# Substitutions in a minibinder against a glycosyl transferase family 28 protein

The target is a glycosyl transferase family 28 C-terminal domain-containing protein from Pseudomonadota, possibly a single domain of it.

Target sequence: MIFVTVGTQLAFDRMVGAVDRWVNAKDTQIIAQVGPTEVRFSNIKYKSFLEQEQLDHIMKNTELVVAHAGMGSILSSLSLGKPIIIMPRKASLGEHRNEHQMATAKRFQNRPGVYVAWDEQQLVELLNRWSISRFDNVDEISNTASTEFIANLKQLIGNTQ

Starting binder: QSEVMKKFNKLVQKYKKKVRKAYRESENKEEFLEQFEFLMGNFLEALDNFIDENDATDEEIDEIESKVLENDGENGYDFFFNLLLQ

The predicted pose of the binder on its target:
């Protein structure tokens, strides 16, 4: 299953539309959080806004995240050991006020588990590569971070009141 | 300090208060850990929305991202550990 998210504040129909067209006639299940958009998508399951309990359930079954290049989305996916394709919004297309998502994408582009699609054609290429098992690069992402994180939290909480 | 950075600091204080409340109200360590993981996920989603909602300069976004990541904070959780130490 693929989870697609644009956050909840701004639509990103260029990205979501590319995924919607890509999944046509495929067996891949897609669930998307599409933000405040009036566009209707034909091939995906979507809502404008997902509650955190819904997100937690969806992420358990997620094999790939596709998201806008937001720091919170990137860190949330990586903290759960999920590979992520990010696509930056472009101010030149009226998708954001400035080009800060381009800079964020550059900051994260070399991190294990992060794949950057600079446009729709690259997004489709990455989705096709992911759908073909010989190029799926998932194995290095989820090694022990959550165990050490839980251990660190337990140590901190163990302090006397 | 810019208005964006003041709003970011308010967002951080909001989540620090939520973590402290969860610590006081939890009956045991397991309940607190569950609440802390939910609050961390909520903070990361709120961070995305904050950056999209505000007209931050590239320098302000770099400062915010640096504060969240810290030296070794690849998953952003190091930022919240300081809440429990202060």
């Amino acid at each position: 299953m693929i989870f697609v998210t644009v956050g909840t504040q701004l639509a990103f129909d260029r990205m979501v539309g590319a995924v919607d067209r890509w999944v046509n006639a495929k067996d891949t299940q897609i669930i998307a959080q599409v933000g405040p958009t009036e566009v209707r998508f034909s091939n995906i399951k979507y809502k404008s806004f997902l509650e955190q309990e819904q997100l937690d359930h969806i992420m358990k079954n997620t094999e790939l995240v596709v998201a806008h290049a937001g720091m919170g989305s990137i860190l949330s996916s990586l903290s759960l050991g999920k590979p992520i394709i990010i696509m930056p919004r472009k101010a030149s297309l009226g998708e954001h006020r400035n080009e800060h998502q381009m800079a964020t994408a550059k900051r994260f582009q070399n991190r294990p588990g992060v794949y950057v699609a600079w446009d729709e054609q690259q997004l489709v290429e990455l989705l096709n590569r992911w759908s073909i098992s010989r190029f799926d690069n998932v194995d290095e992402i989820s090694n022990t971070a959550s165990t050490e994180f839980i251990a660190n939290l337990k140590q901190l909480i163990g302090n006397t009141q | 300090q810019s208005e964006v950075m003041k709003k970011f600091n308010k967002l951080v204080q909001k989540y620090k208060k939520k973590v402290r409340k969860a610590y006081r109200e939890s009956e045991n360590k397991e309940e607190f850990l569950e609440q802390f993981e939910f609050l961390m996920g909520n903070f990361l989603e709120a961070l995305d929305n904050f950056i999209d909602e505000n007209d931050a300069t590239d320098e302000e976004i770099d400062e915010i991202e640096s504060k969240v990541l810290e030296n070794d904070g690849e998953n952003g959780y190091d930022f919240f550990f300081n809440l429990l130490l202060q």

Every structure and binding outcome here is computed, and none comes from a measurement.

## 1. F36→V/Y77→W

With the starting binder as template, F36→V/Y77→W leaves computed binding about level. Both original rings rest on target F149, and binder F36 also reaches target L153, whereas neither replacement holds a steady contact. The contacts do not explain why these losses cost so little. The template stays.

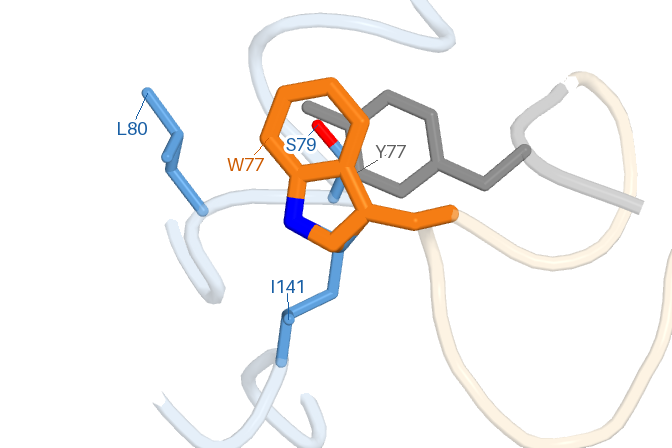
Y77→W near target S79, L80 and I141, with the old binder overlaid on the new pose, the old side chain gray, the new one orange and target residues blue. Only one of the repeated predictions is pictured each time, with dashes for its possible hydrogen bonds; the text follows the consensus of the predictions, so the two can differ.

## 2. L44→K/E53→K

L44→K/E53→K is expected to hurt and is dropped. In the template, binder L44 lies against target G72, L75 and S76, and binder E53 hydrogen-bonds to target Q9. The mutant cannot be placed reliably, so the cost of burying a lysine at 44 is only a possible explanation.

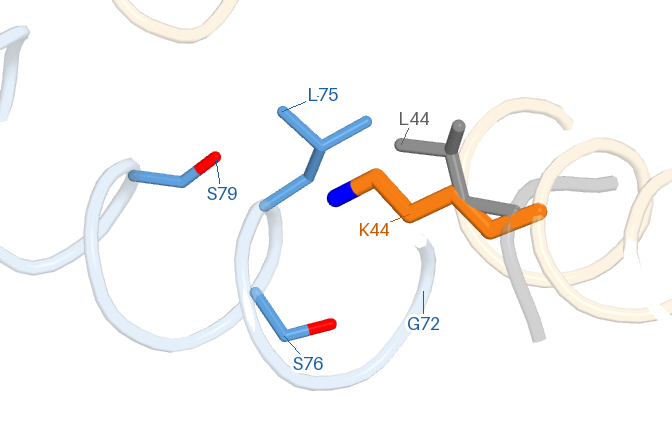
L44→K with target G72, L75, S76 and S79.

## 3. L44→I/E65→M/L69→N

L44→I/E65→M/L69→N is predicted to destabilize the complex, and the template stays. Its pose is too uncertain to show new contacts. In helix 3, methionine cannot reproduce binder E65's salt bridge to target R107, and asparagine may poorly suit the greasy patch of target M71, L75 and F108 that binder L69 covers.

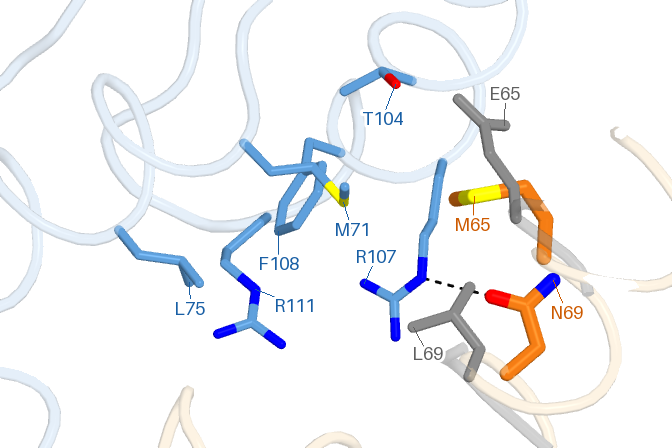
E65→M/L69→N with target M71, L75, T104, R107, F108 and R111.

## 4. L44→N/E53→I

Computed binding goes up with L44→N/E53→I, both in helix 2. Binder N44 stays against target G72 and adds a hydrogen bond to target S76, suggesting that a short, neutral amide suits this hydroxyl-bearing site. Binder I53 still touches target Q9, but trades the hydrogen bond there for one from its backbone to target R97. Either substitution could be responsible, and the mutant becomes the template.

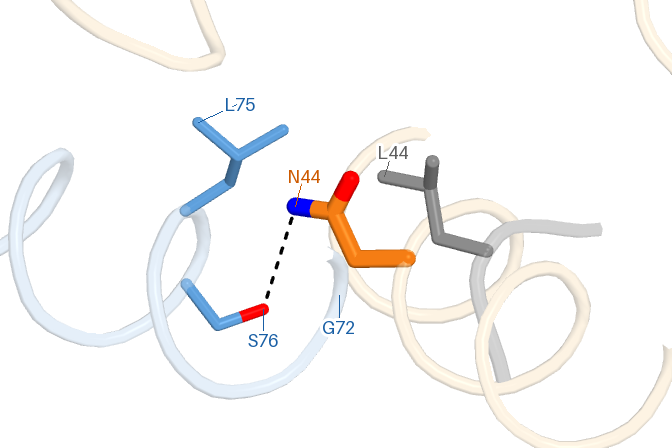
L44→N with target G72, L75 and S76.

## 5. M40→V/E65→V

M40→V/E65→V is expected to hurt badly. Binder M40 only grazes target S79, but binder E65 hydrogen-bonds to target H100 and T104 and pairs with the charge of R107. Valine at 65 touches target M71, R107 and F108 without replacing those polar bonds, which is the likelier cause. Neither substitution is kept.

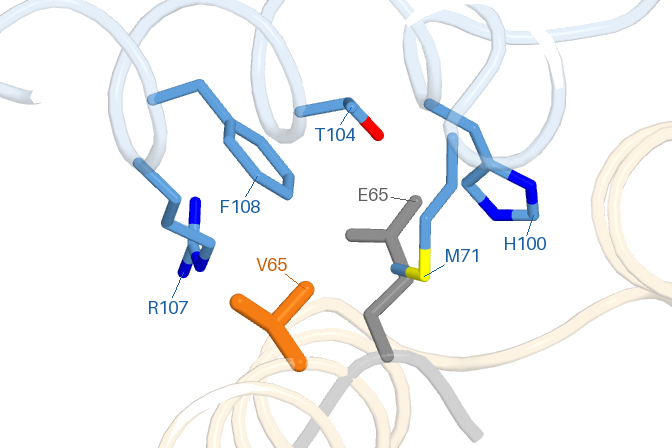
E65→V with target M71, H100, T104, R107 and F108.

## 6. I53→G/I61→F/D62→Y

I53→G/I61→F/D62→Y is predicted to stabilize the complex greatly and becomes the template. In helix 3, binder I61 meets only target H100, while the larger phenylalanine spans target H100 and M71. Aromatic rings generally sit well against both histidine and methionine.

Binder G53 merely brushes target Q9 and R97, and binder Y62 forfeits the salt bridge to target R107. Elsewhere, binder E45 gains a hydrogen bond to target Q33. The new phenylalanine is a plausible source of the gain, although this mutant does not isolate it.

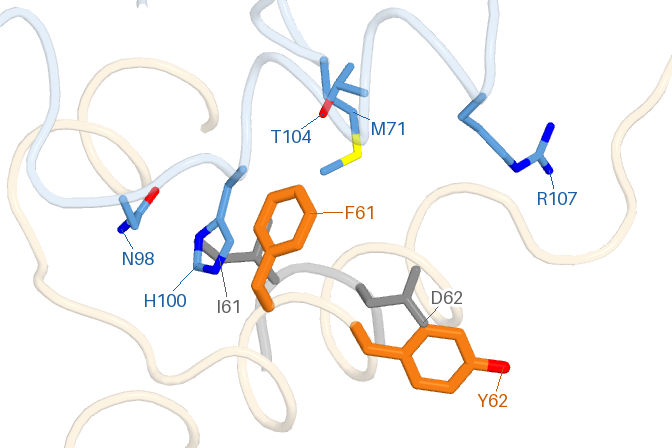
I61→F/D62→Y with target M71, N98, H100, T104 and R107.

## 7. R20→K/V68→I

With R20→K/V68→I, computed binding goes down. Both positions make closer contact, binder K20 in helix 1 with target I157 and T160, and binder I68 in helix 3 with target M71. However, hydrogen bonds to target Q33 and the T8 backbone disappear and binder L69 leaves target M71, perhaps outweighing the local gains. The template stays.

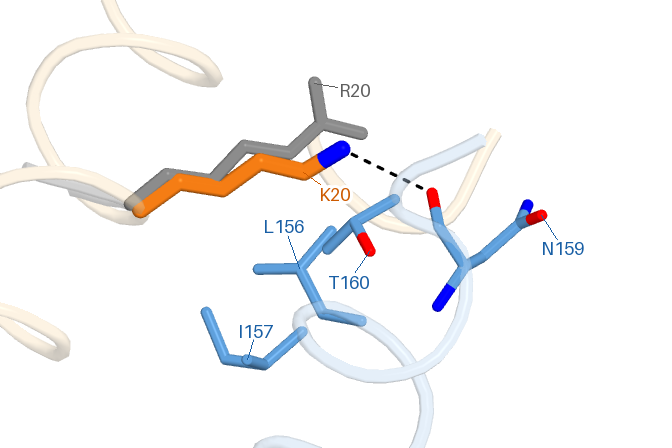
R20→K with target L156, I157, N159 and T160.

## 8. I51→V/F61→L

I51→V/F61→L is predicted to destabilize the complex severely and is discarded. Binder L61 keeps target H100 but no longer reaches M71, and shortening binder I51 removes its faint contact with that same methionine. The bond to target Q33 also goes. Thinner coverage from these positions may explain the drop, even though binder L47 now meets target M71.

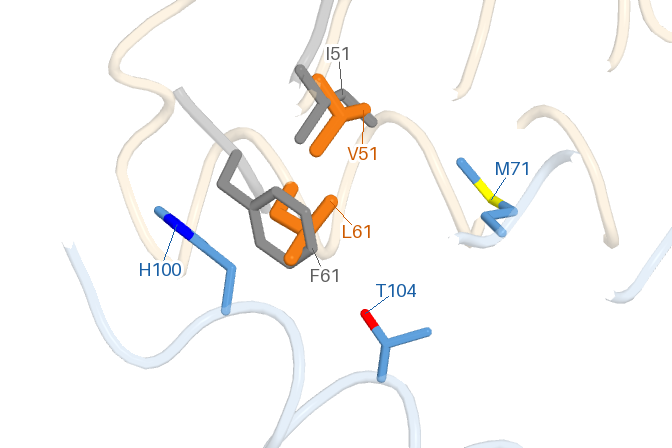
I51→V/F61→L with target M71, H100 and T104.

## 9. D48→E/F61→L

Computed binding falls sharply with D48→E/F61→L, so the template stays. Binder D48, in helix 2, hydrogen-bonds to target H68 and S73 and to the backbone of M71, G72 and S73. That backbone begins a helix, where exposed NH groups welcome a carboxylate. The longer glutamate keeps most of this network but loses the bond to target M71. Binder L61 again misses that methionine, so the glutamate's own cost is unclear.

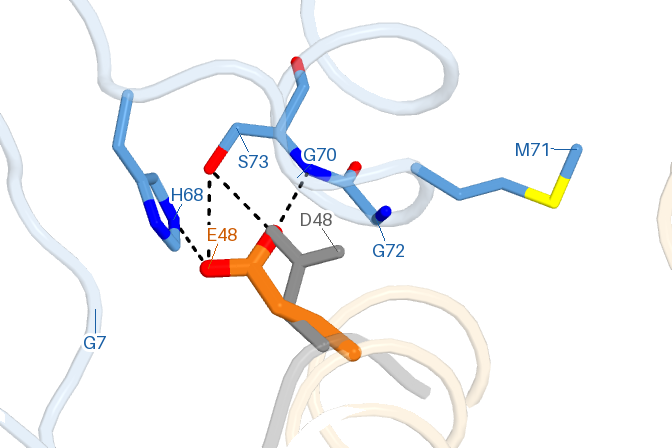
D48→E with target G7, H68, G70, M71, G72 and S73.

## 10. F61→H/L84→V

F61→H/L84→V is expected to hurt a great deal and is set aside. Binder H61, smaller and more polar than phenylalanine, retains target H100 but loses M71. In helix 4, valine falls short of target L156, where binder L84 rests. Lost hydrophobic contact at either site could contribute.

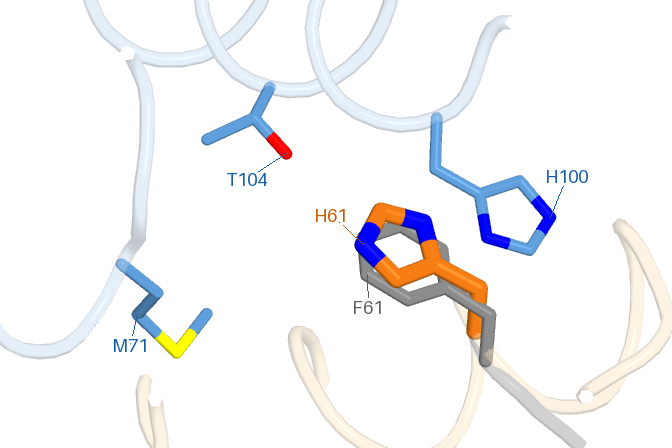
F61→H with target M71, H100 and T104.

## 11. G41→L/A56→V

G41→L/A56→V is expected to help, and both substitutions enter the template. Binder G41, in helix 2, hardly reaches target Q52 and S76, whereas leucine extends onto target D56, S76 and L80. Nearby, binder E37 gains a salt bridge to target K60. The binder's loop position 56 only skims target N98 and H100 before and after, so filling the space at 41 seems the likelier benefit.

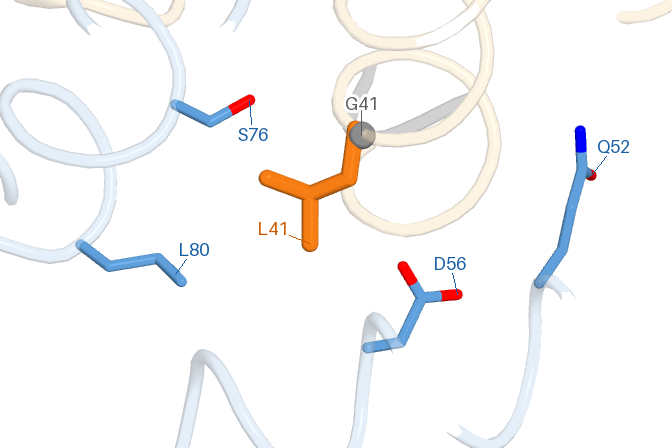
G41→L with target Q52, D56, S76 and L80.

## 12. F61→H/N75→A/D78→L

F61→H/N75→A/D78→L lowers computed binding and is not kept. This time binder H61 touches both target M71 and H100. Binder position 75 stays marginal, near target I141, and 78 has no lasting contact in either form. The contacts give no clear cause, though histidine may be a poorer partner for methionine even when it reaches.

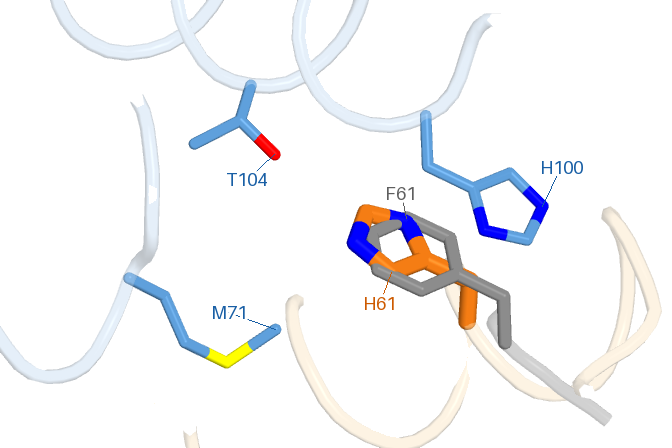
F61→H with target M71, H100 and T104.

## 13. L33→F/E37→P

L33→F/E37→P is predicted to destabilize the complex, leaving the template as it is. Binder F33 gains contact with target L153, but proline removes the salt bridge to target K60, and binder L41 shifts from target S76 and L80 toward L55 and M59. Lacking a backbone NH, proline may also distort helix 2.

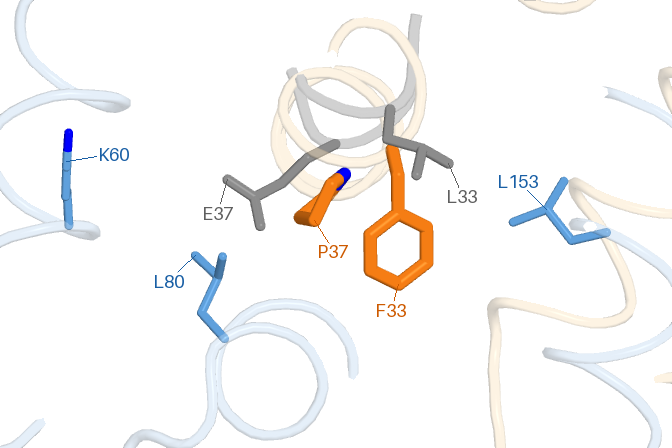
L33→F/E37→P with target K60, L80 and L153.

## 14. Y23→H/D55→Q

Y23→H/D55→Q makes little difference to computed binding. Binder H23, in helix 1, keeps target I157 but loses Q161, while binder Q55 settles closer against target R97. These small changes may cancel, and the template stays.

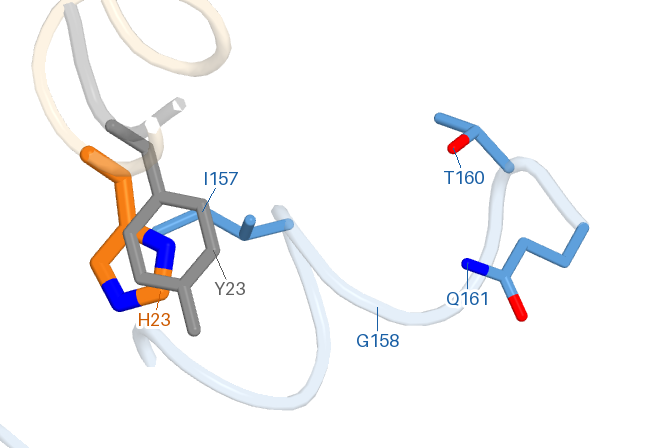
Y23→H with target I157, G158, T160 and Q161.

## 15. E60→D/E74→K

E60→D/E74→K is predicted to be about neutral and is not adopted. Binder position 60 has no steady target contact with either acid, and the charge reversal at loop position 74 removes only a glancing touch on target I141.

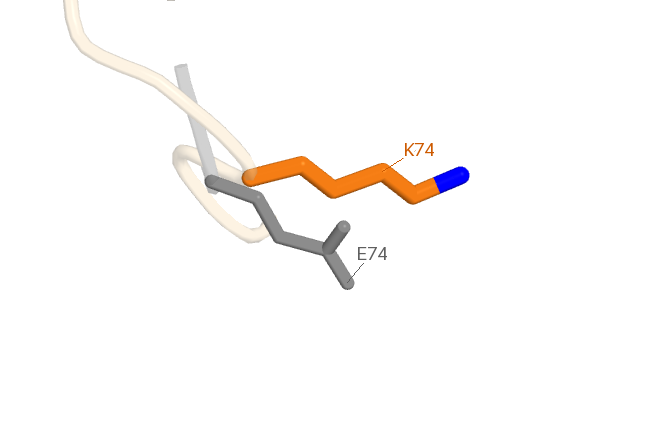
E74→K, with no target residue near enough to draw.

## The resulting design

Mutant 11 is the best overall, with computed binding far above that of the starting binder. It carries G41→L/L44→N/E53→G/A56→V/I61→F/D62→Y.

Final binder: QSEVMKKFNKLVQKYKKKVRKAYRESENKEEFLEQFEFLMLNFNEALDNFIDGNDVTDEEFYEIESKVLENDGENGYDFFFNLLLQ

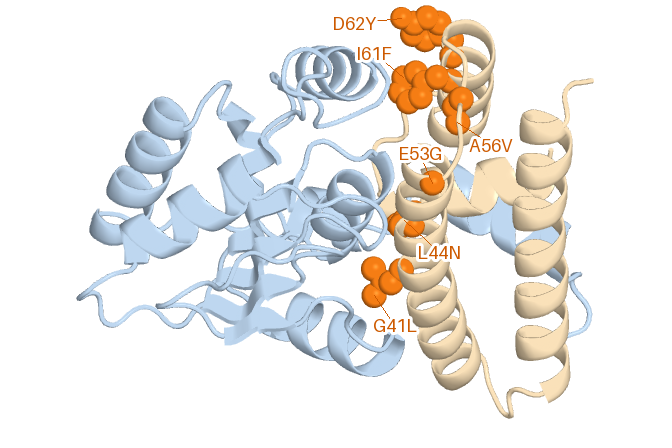
The whole final complex, with the target pale blue, the binder pale orange and side chains that differ from the start as orange spheres.

## What this target wants from a binder

Since the substitutions come in groups, preferences at single positions are inferences. Along binder helix 2, the predictions favor aspartate at 48 to cap the target helix beginning at M71, asparagine at 44 to bond with target S76, leucine at 41 to reach target L80, and glutamate at 37 opposite target K60.

On binder helix 3, they favor phenylalanine at 61 across target M71 and H100, glutamate at 65 beside target R107, and leucine at 69 on target M71, L75 and F108. Binder L84 against target L156 may also be worth preserving.

The predictions disfavor mutants with leucine or histidine at binder position 61, a nonpolar residue at 65, lysine or isoleucine at 44, or proline at 37. Added packing is not expected to help when established hydrogen bonds or salt bridges are lost with no comparable gain.